# Designing a minibinder for a Pediococcus lipoyl-binding domain

The target is a lipoyl-binding domain-containing protein from Pediococcus: MKIDEVFKIMQRLEDYPYNEIDIEIEGLKLHVNKNGQKETDNVELDDDDVITSPMVGIIHINDNIQEGTTVTKGQVLGQIESMKLFNDLKAPQDGEIKKIHVEDGTGIQFGEPIFTITGAK

The starting minibinder is: SNAIYPLPNGKNYKESYKIQAKAMKEGIKSGQVSPEDALEYIKLIKIFTKKAKKTGSKFYEYQKKLYEAHQKAYDEVMQ

Folding the sequences together gives this model.
Amino acid sequence: MKIDEVFKIMQRLEDYPYNEIDIEIEGLKLHVNKNGQKETDNVELDDDDVITSPMVGIIHINDNIQEGTTVTKGQVLGQIESMKLFNDLKAPQDGEIKKIHVEDGTGIQFGEPIFTITGAK
Amino acid sequence: SNAIYPLPNGKNYKESYKIQAKAMKEGIKSGQVSPEDALEYIKLIKIFTKKAKKTGSKFYEYQKKLYEAHQKAYDEVMQ
């Protein structure tokens, strides 16, 4: 879904007689609150995908992964260590690392953002 | 893959806490996981569960289930 399509959806929601709307389309989660200046902390926009941790553990980011790195679907980005066992964290899609949200070697919780990947067109 | 757990792509995690706790229990039984390492991991889970409660995280209920499932599995295997 393109960013300008999301923006048009948000503008059309202004005309609806609801105070609060939740929408989920193709991995986009949109929450609109008319009292909140139409900012949506819960909106997952565009082709970007936020990779979150599926477990508690210690994140290990591969040395070759940095902001700007091109990645392919299934590529191992790092591991999440628990109980001295290492679980591969893989790219869910082709794209580019837009942001790294955590520091290598730190503890992370369930659901913690690790990477934002800009989707390949 | 080395995945003792087939991790979801970060988006389908609803039953992951059960699978993870079971894998810890089986790891202790097989000798792959030491009980000491399991206890340290449970402490880490507890720390993040407390943080999730304090910060009002939308993941608090899931994090709580993760902690409870791991503690129960540990108690069962060490009984």
């Amino acid at each position: 879904m393109k960013i300008d399509e999301v923006f048009k959806i948000m503008q059309r929601l202004e005309d609806y007689p609801y105070n609060e709307i939740d929408i989920e389309i193709e991995g986009l989660k949109l929450h609109v609150n008319k009292n909140g200046q139409k900012e949506t902390d819960n909106v997952e926009l565009d082709d970007d995908d936020v990779i979150t941790s599926p477990m508690v553990g210690i994140i290990h980011i591969n040395d070759n992964i940095q902001e700007g790195t091109t990645v392919t679907k299934g590529q191992v980005l790092g591991q999440i260590e628990s109980m001295k066992l290492f679980n591969d964290l893989k790219a869910p899609q082709d794209g580019e690392i837009k942001k790294i949200h955590v520091e290598d070697g730190t503890g992370i919780q369930f659901g913690e953002p690790i990477f934002t990947i800009t989707g390949a067109k | 893959s080395n995945a003792i757990y087939p991790l979801p792509n970060g988006k389908n995690y609803k039953e992951s806490y059960k699978i993870q706790a079971k894998a810890m229990k089986e790891g202790i039984k097989s000798g792959q996981v030491s009980p000491e390492d399991a206890l340290e991991y449970i402490k880490l889970i507890k720390i993040f569960t407390k943080k999730a409660k304090k910060t009002g995280s939308k993941f608090y209920e899931y994090q709580k289930k993760l902690y409870e499932a791991h503690q129960k599995a540990y108690d069962e295997v060490m009984q």

Nothing here was tested at the bench; all structures and effects on binding are a model's predictions.

1. What does D37Y/F48P do in the binder's second helix? The variant ranks far worse, and the starting design remains the incumbent. D37 lay against target M83 and K84, and F48 against target V56, G107, I108 and Q109; now the binder cannot be placed reliably at all. Proline lacks the backbone NH that helical hydrogen bonding needs, making it a likely culprit, but the bulky tyrosine could also contribute.

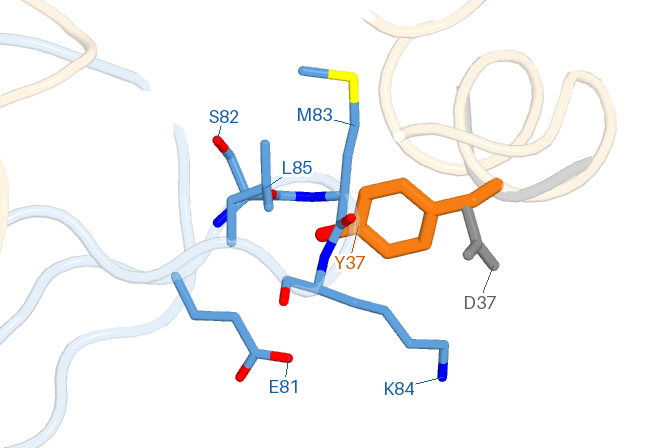
D37Y overlaid on the incumbent near target M83 and K84, with the old side chain gray, the new one orange and target residues blue. Only one of the repeated predictions is pictured each time, with dashes for its possible hydrogen bonds; only those that persist from model to model count as bonds in the text.

2. How does L44Y/F48E fare in the same helix? Computed binding goes down, so the pair is dropped. L44 rested on target V56 and G57, whereas Y44 finds no lasting partner. E48 only grazes target V56 and Q109, and the binder moves. A large ring may fit poorly at 44, and a carboxylate is costly to bury at 48, but this step cannot separate the two.

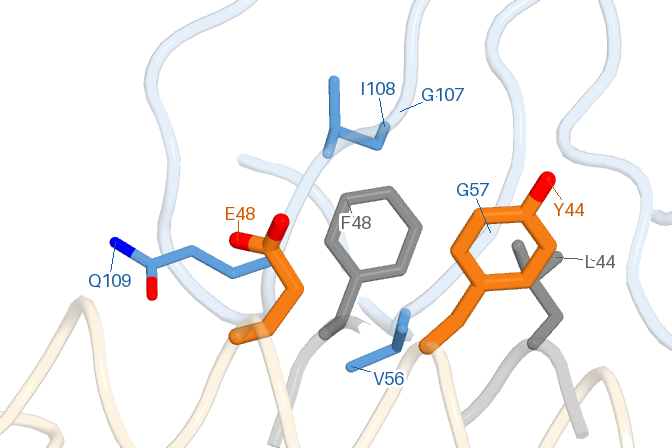
L44Y/F48E beside target V56, G57 and G107 to Q109.

3. What comes of Q63R, in the third helix? It is a much poorer predicted binder and is discarded. Q63 made only glancing contact with target V56 and F110, yet with arginine the model finds no convincing complex. A long, charged side chain may be hard to accommodate beside these nonpolar residues.

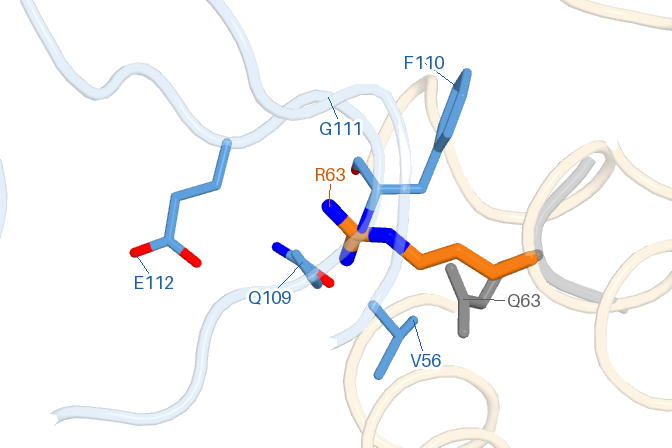
Q63R overlaid on the incumbent near target V56 and Q109 to E112.

4. What about F48M/F59L, in the second helix and the loop after it? The ranking is about the same, and the incumbent stays. Although the binder shifts, M48 keeps all of phenylalanine's target partners, and L59 still meets target F110 and G111. Nonpolar side chains without rings appear able to cover both spots.

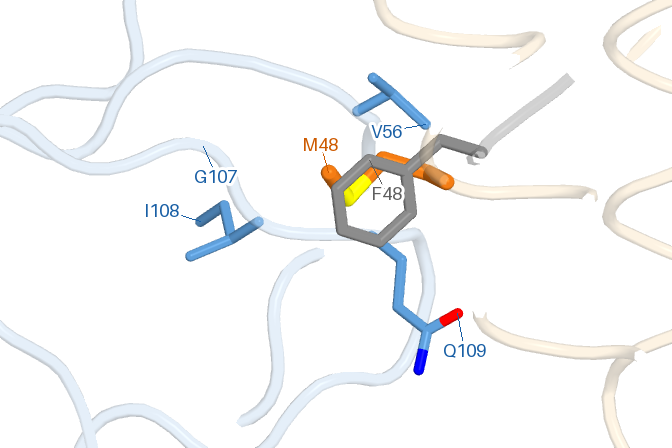
F48M beside target V56, G107, I108 and Q109.

5. Does P8A, in the binder's N-terminal loop, make a difference? Computed binding hardly moves, and the replacement is not kept. Neither proline nor alanine holds a steady contact with the target here. The binder repositions, and its Q32 loses touch with target L85 at no evident cost.

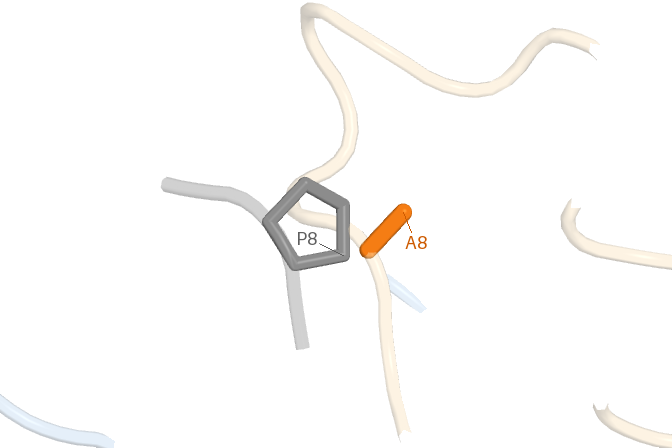
P8A in an overlay, with no target residue close enough to draw.

6. How does D37E/Y62F, in the second and third helices, compare? It ranks level with the incumbent, which stands. E37 keeps the negative charge and still lies against target M83 and K84. F62 meets target F110 as tyrosine did, suggesting that the hydroxyl adds little.

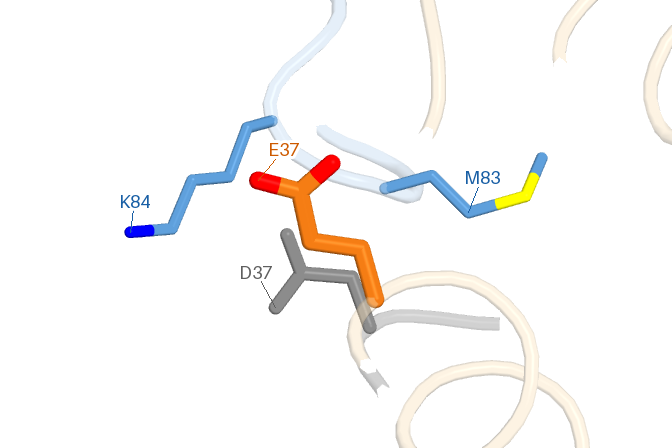
D37E beside target M83 and K84.

7. What happens with L7M/Q63H, in the N-terminal loop and third helix? The pair outperforms the starting design in silico and becomes the incumbent. M7 gives up leucine's contact with target P54. H63, however, settles against target Q109 and F110 and hydrogen-bonds to the F110 backbone, where glutamine only skimmed the surface. Histidine is the likelier source of the gain, though it is not tested alone: its compact, usually neutral ring may fit where arginine did not.

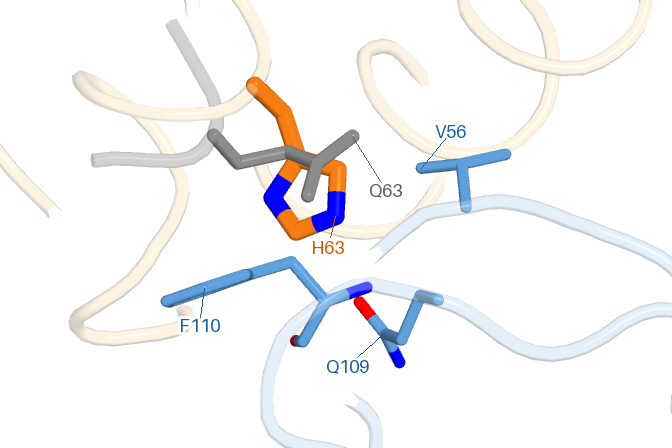
Q63H beside target V56, Q109 and F110.

8. Where does M24I/Y41V, in the first and second helices, leave the design? It ranks worse and is set aside. I24 still meets target M83, as methionine did. Y41 lay across target V56, S82 and M83 and hydrogen-bonded to the V56 backbone, but V41 reaches only M83, and the binder shifts. Losing tyrosine's reach and hydroxyl is a plausible cause, although both new residues are also β-branched, which helices tend to disfavor.

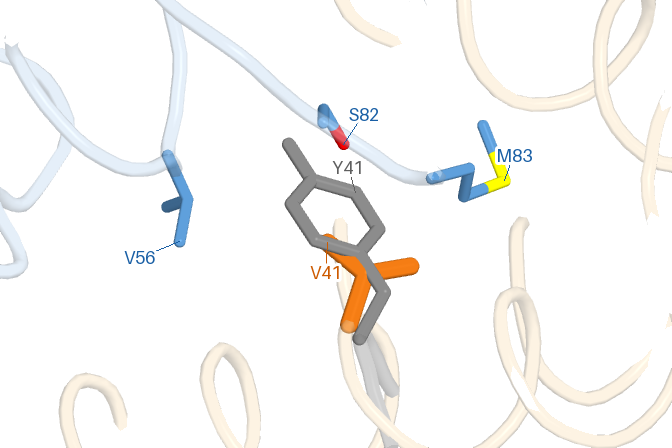
Y41V in an overlay beside target V56, S82 and M83.

9. What is the effect of G27L/I47K, in those same two helices? Computed binding goes up, and both replacements join the incumbent. G27 had no stable target contact, while L27 brushes target L85 as the binder adopts a new position. Residue 47 has no steady partner before or after. Leucine may steady its helix better than glycine, and lysine may suit an exposed site, but the small change in their contacts does not settle the cause.

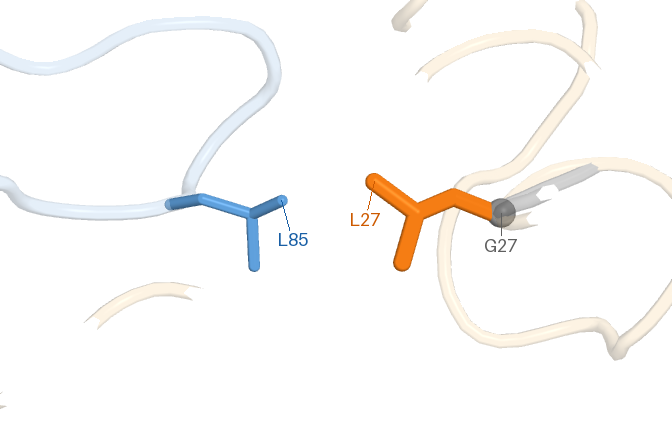
G27L in an overlay beside target L85.

10. How does Y5H/F48Q, in the N-terminal loop and second helix, perform? It roughly ties with the incumbent and is not adopted. Y5 lay against target M55, S82 and M83, with a backbone hydrogen bond to target N87; H5 keeps none of this. Q48 retains target I108 and Q109 but loses G107, and the salt bridge from binder D37 to target K84 disappears. New contacts may compensate, as binder I4 and P6 now meet target M55, and I4 also reaches M83.

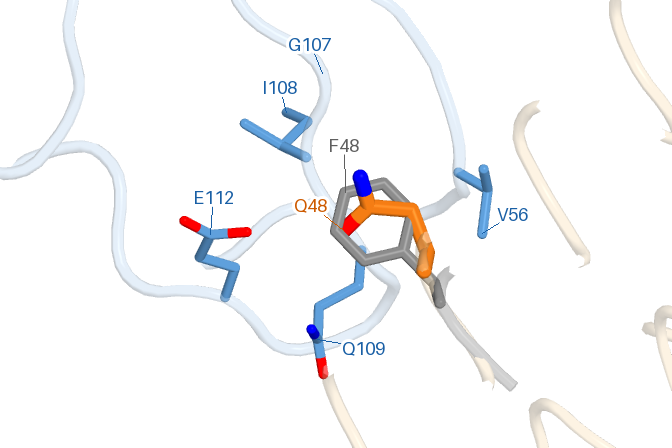
F48Q beside target V56, G107 to Q109 and E112.

11. Does A3M/K14E, in the N-terminal loop and first helix, change the picture? Predicted binding is essentially unchanged, so the incumbent stays. M3 loses alanine's faint contact with target F86 and N87. Residue 14 has no lasting target contact with either charge, which may explain why the reversal goes unnoticed.

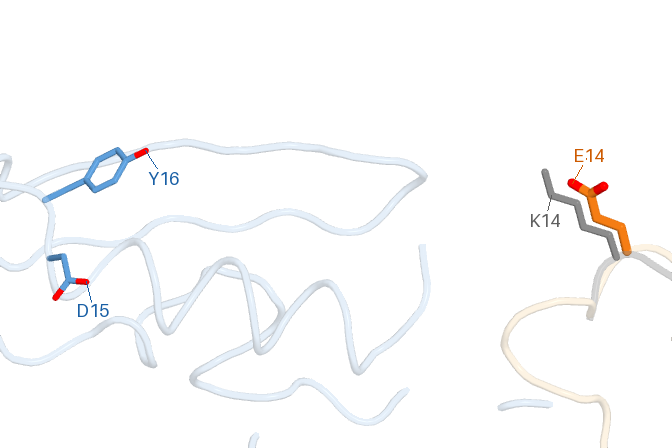
K14E with target D15 and Y16.

12. What does G10E do in the N-terminal loop? The design ranks much as before, and glycine is retained. G10 had no steady target partner, and glutamate only grazes target T52, probably too lightly to matter.

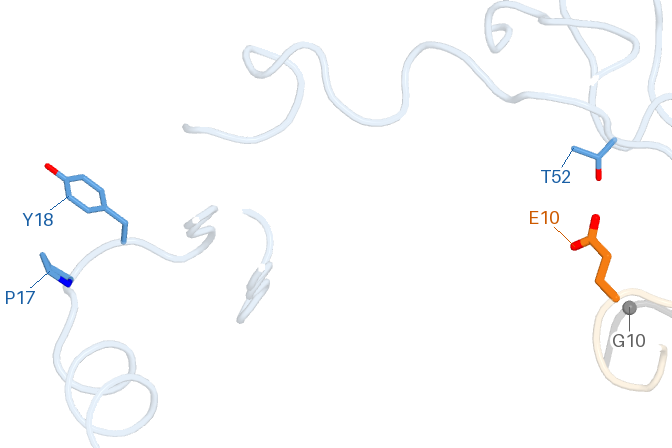
G10E with target P17, Y18 and T52.

13. And S1M, at the very start of the binder? This variant underperforms in silico and is dropped. Serine lightly touched target F86, while methionine makes no persistent contact. So small a loss does not readily explain the result.

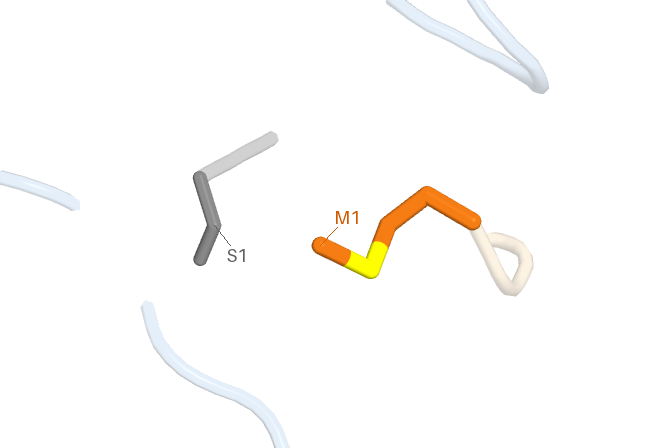
S1M in an overlay, with no target residue close enough to draw.

14. How does F59N fare in the loop before the third helix? Computed binding holds about steady, and F59 stays. Phenylalanine covered target F110 and G111; asparagine loses G111 but still meets F110 and hydrogen-bonds to its backbone. The polar bond may make up for the smaller nonpolar surface.

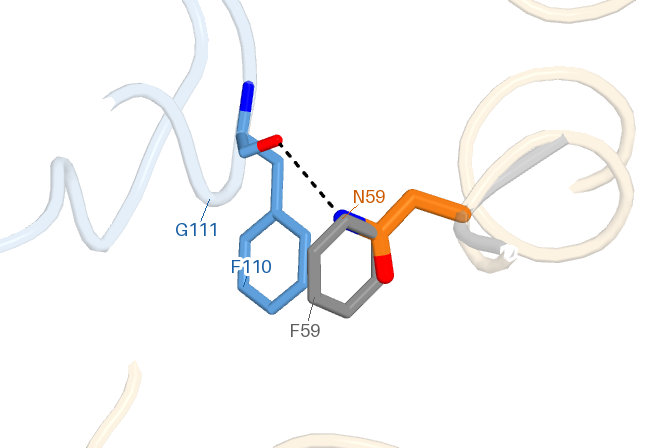
F59N in an overlay beside target F110 and G111.

15. What follows from I45K, in the second helix? The design ranks far worse, leaving the incumbent in place. I45 rested on target V56, and with lysine no dependable binding arrangement emerges. Binder Y41, L44 and L66 also gather around that valine, so the likely problem is a charge forced into a hydrophobic cluster.

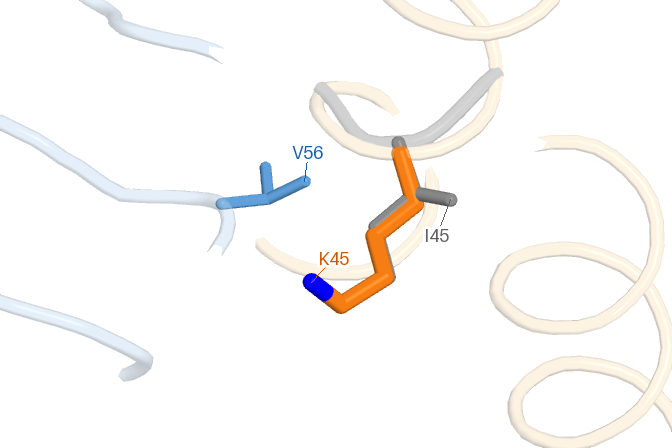
I45K overlaid on the incumbent beside target V56.

16. What does A3E/Y13M bring to the N-terminal loop and first helix? It is neither a better nor a poorer predicted binder, and is not kept. E3 skims target N87, where alanine skimmed both F86 and N87. M13 takes over tyrosine's contact with target F110, suggesting that a flexible nonpolar chain can stand in for the ring.

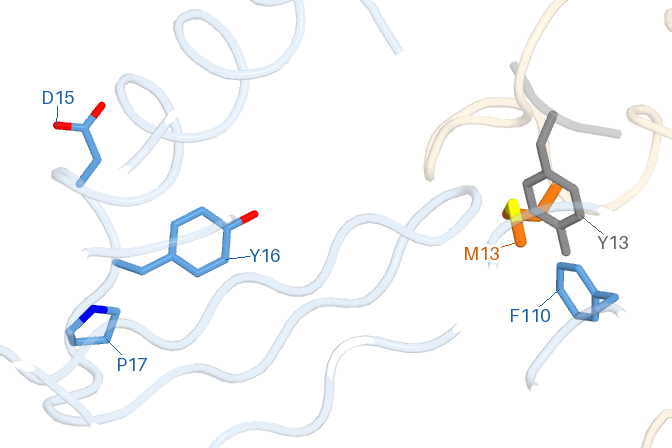
Y13M with target D15, Y16, P17 and F110.

17. How about V33A/K51Q, in the loop before the second helix and in that helix itself? The ranking barely changes, and the incumbent holds. The smaller A33 keeps target M83 but no longer reaches L85. Residue 51 only brushes target Q109, whether lysine or glutamine. Neither the lost contact nor the lost charge seems essential.

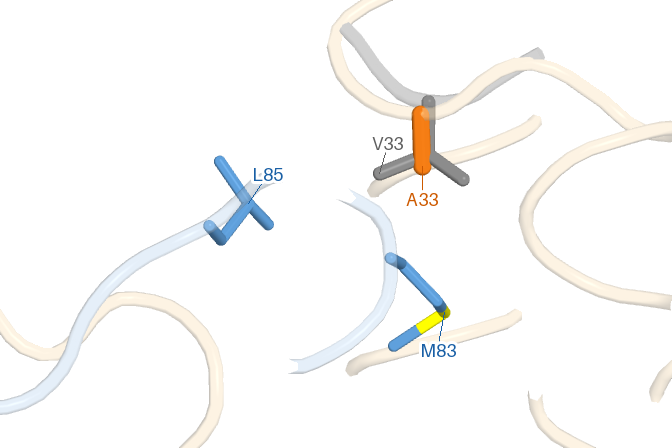
V33A beside target M83 and L85.

18. What does the loop replacement P8A do in the present incumbent? This time it gives a better predicted binder and is carried forward. P8 was only grazing target P54 and M55, whereas A8 rests against target F110 and forms a backbone-to-backbone hydrogen bond with target P54. Alanine has the backbone NH that proline lacks. It made no such bond in step 5, so the replacements accepted since then have probably brought the loop within reach.

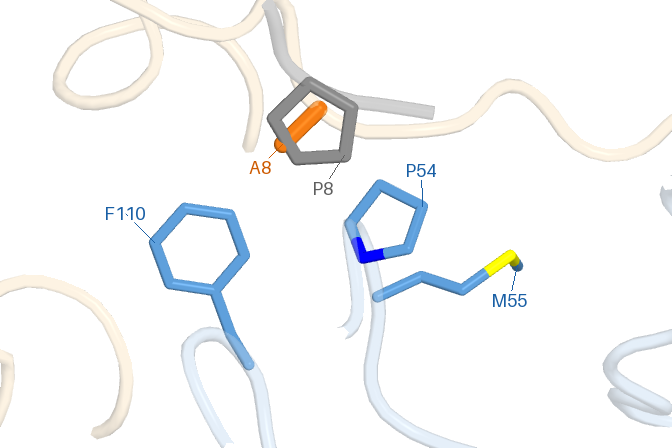
P8A beside target P54, M55 and F110.

19. What is the result of M24Q/L44M, in the first and second helices? Computed binding stays about level, and the pair is not adopted. Q24 meets target M83 as methionine did. M44 keeps leucine's contacts with target V56 and G57 and adds I58, while binder F48 regains V56. The flexible methionine appears to fit here, but the added contacts bring no net predicted gain.

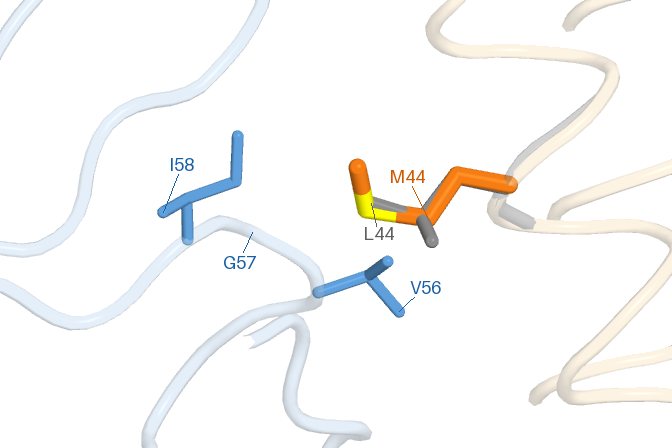
L44M beside target V56, G57 and I58.

The best design overall comes from step 18, carries L7M/P8A/G27L/I47K/Q63H, and ranks far better than the start with a confidently predicted interface: SNAIYPMANGKNYKESYKIQAKAMKELIKSGQVSPEDALEYIKLIKKFTKKAKKTGSKFYEYHKKLYEAHQKAYDEVMQ

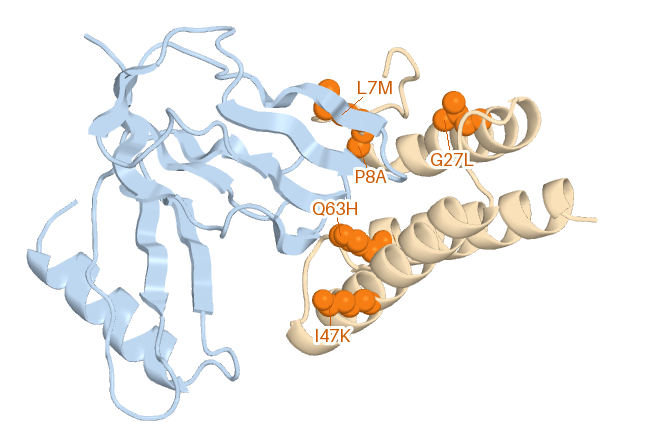
The final complex, with the target pale blue, the binder pale orange and the side chains that differ from the start as orange spheres.

The predictions favor a hydrophobic cluster around target V56, built from binder Y41, L44, I45 and L66. Position 45 has the clearest case for staying nonpolar. Tyrosine suits 41, where it hydrogen-bonds to target S82 and the V56 backbone, and leucine or methionine suits 44. Nearby, position 48 accepts phenylalanine, methionine or neutral glutamine against target I108 and Q109.

Around target F110, the favored design has a backbone-bonding histidine at binder 63, supported by Y13, F59 and Y62, each of which tolerates some change. In the N-terminal loop, alanine at 8 lets the backbone pair with target P54, provided the loop sits close, while Y5 and M7 cover target M55. Binder M24, L27 and V33 cover the patch formed by target M83 and L85, with an acidic residue at 37 beside target K84.

The predictions argue against lysine at 45, arginine at 63 and, for unclear reasons, methionine at 1. Proline or glutamate at 48, tyrosine at 37 or 44, valine at 41 and isoleucine at 24 also warrant caution, though each was tried only as half of a pair.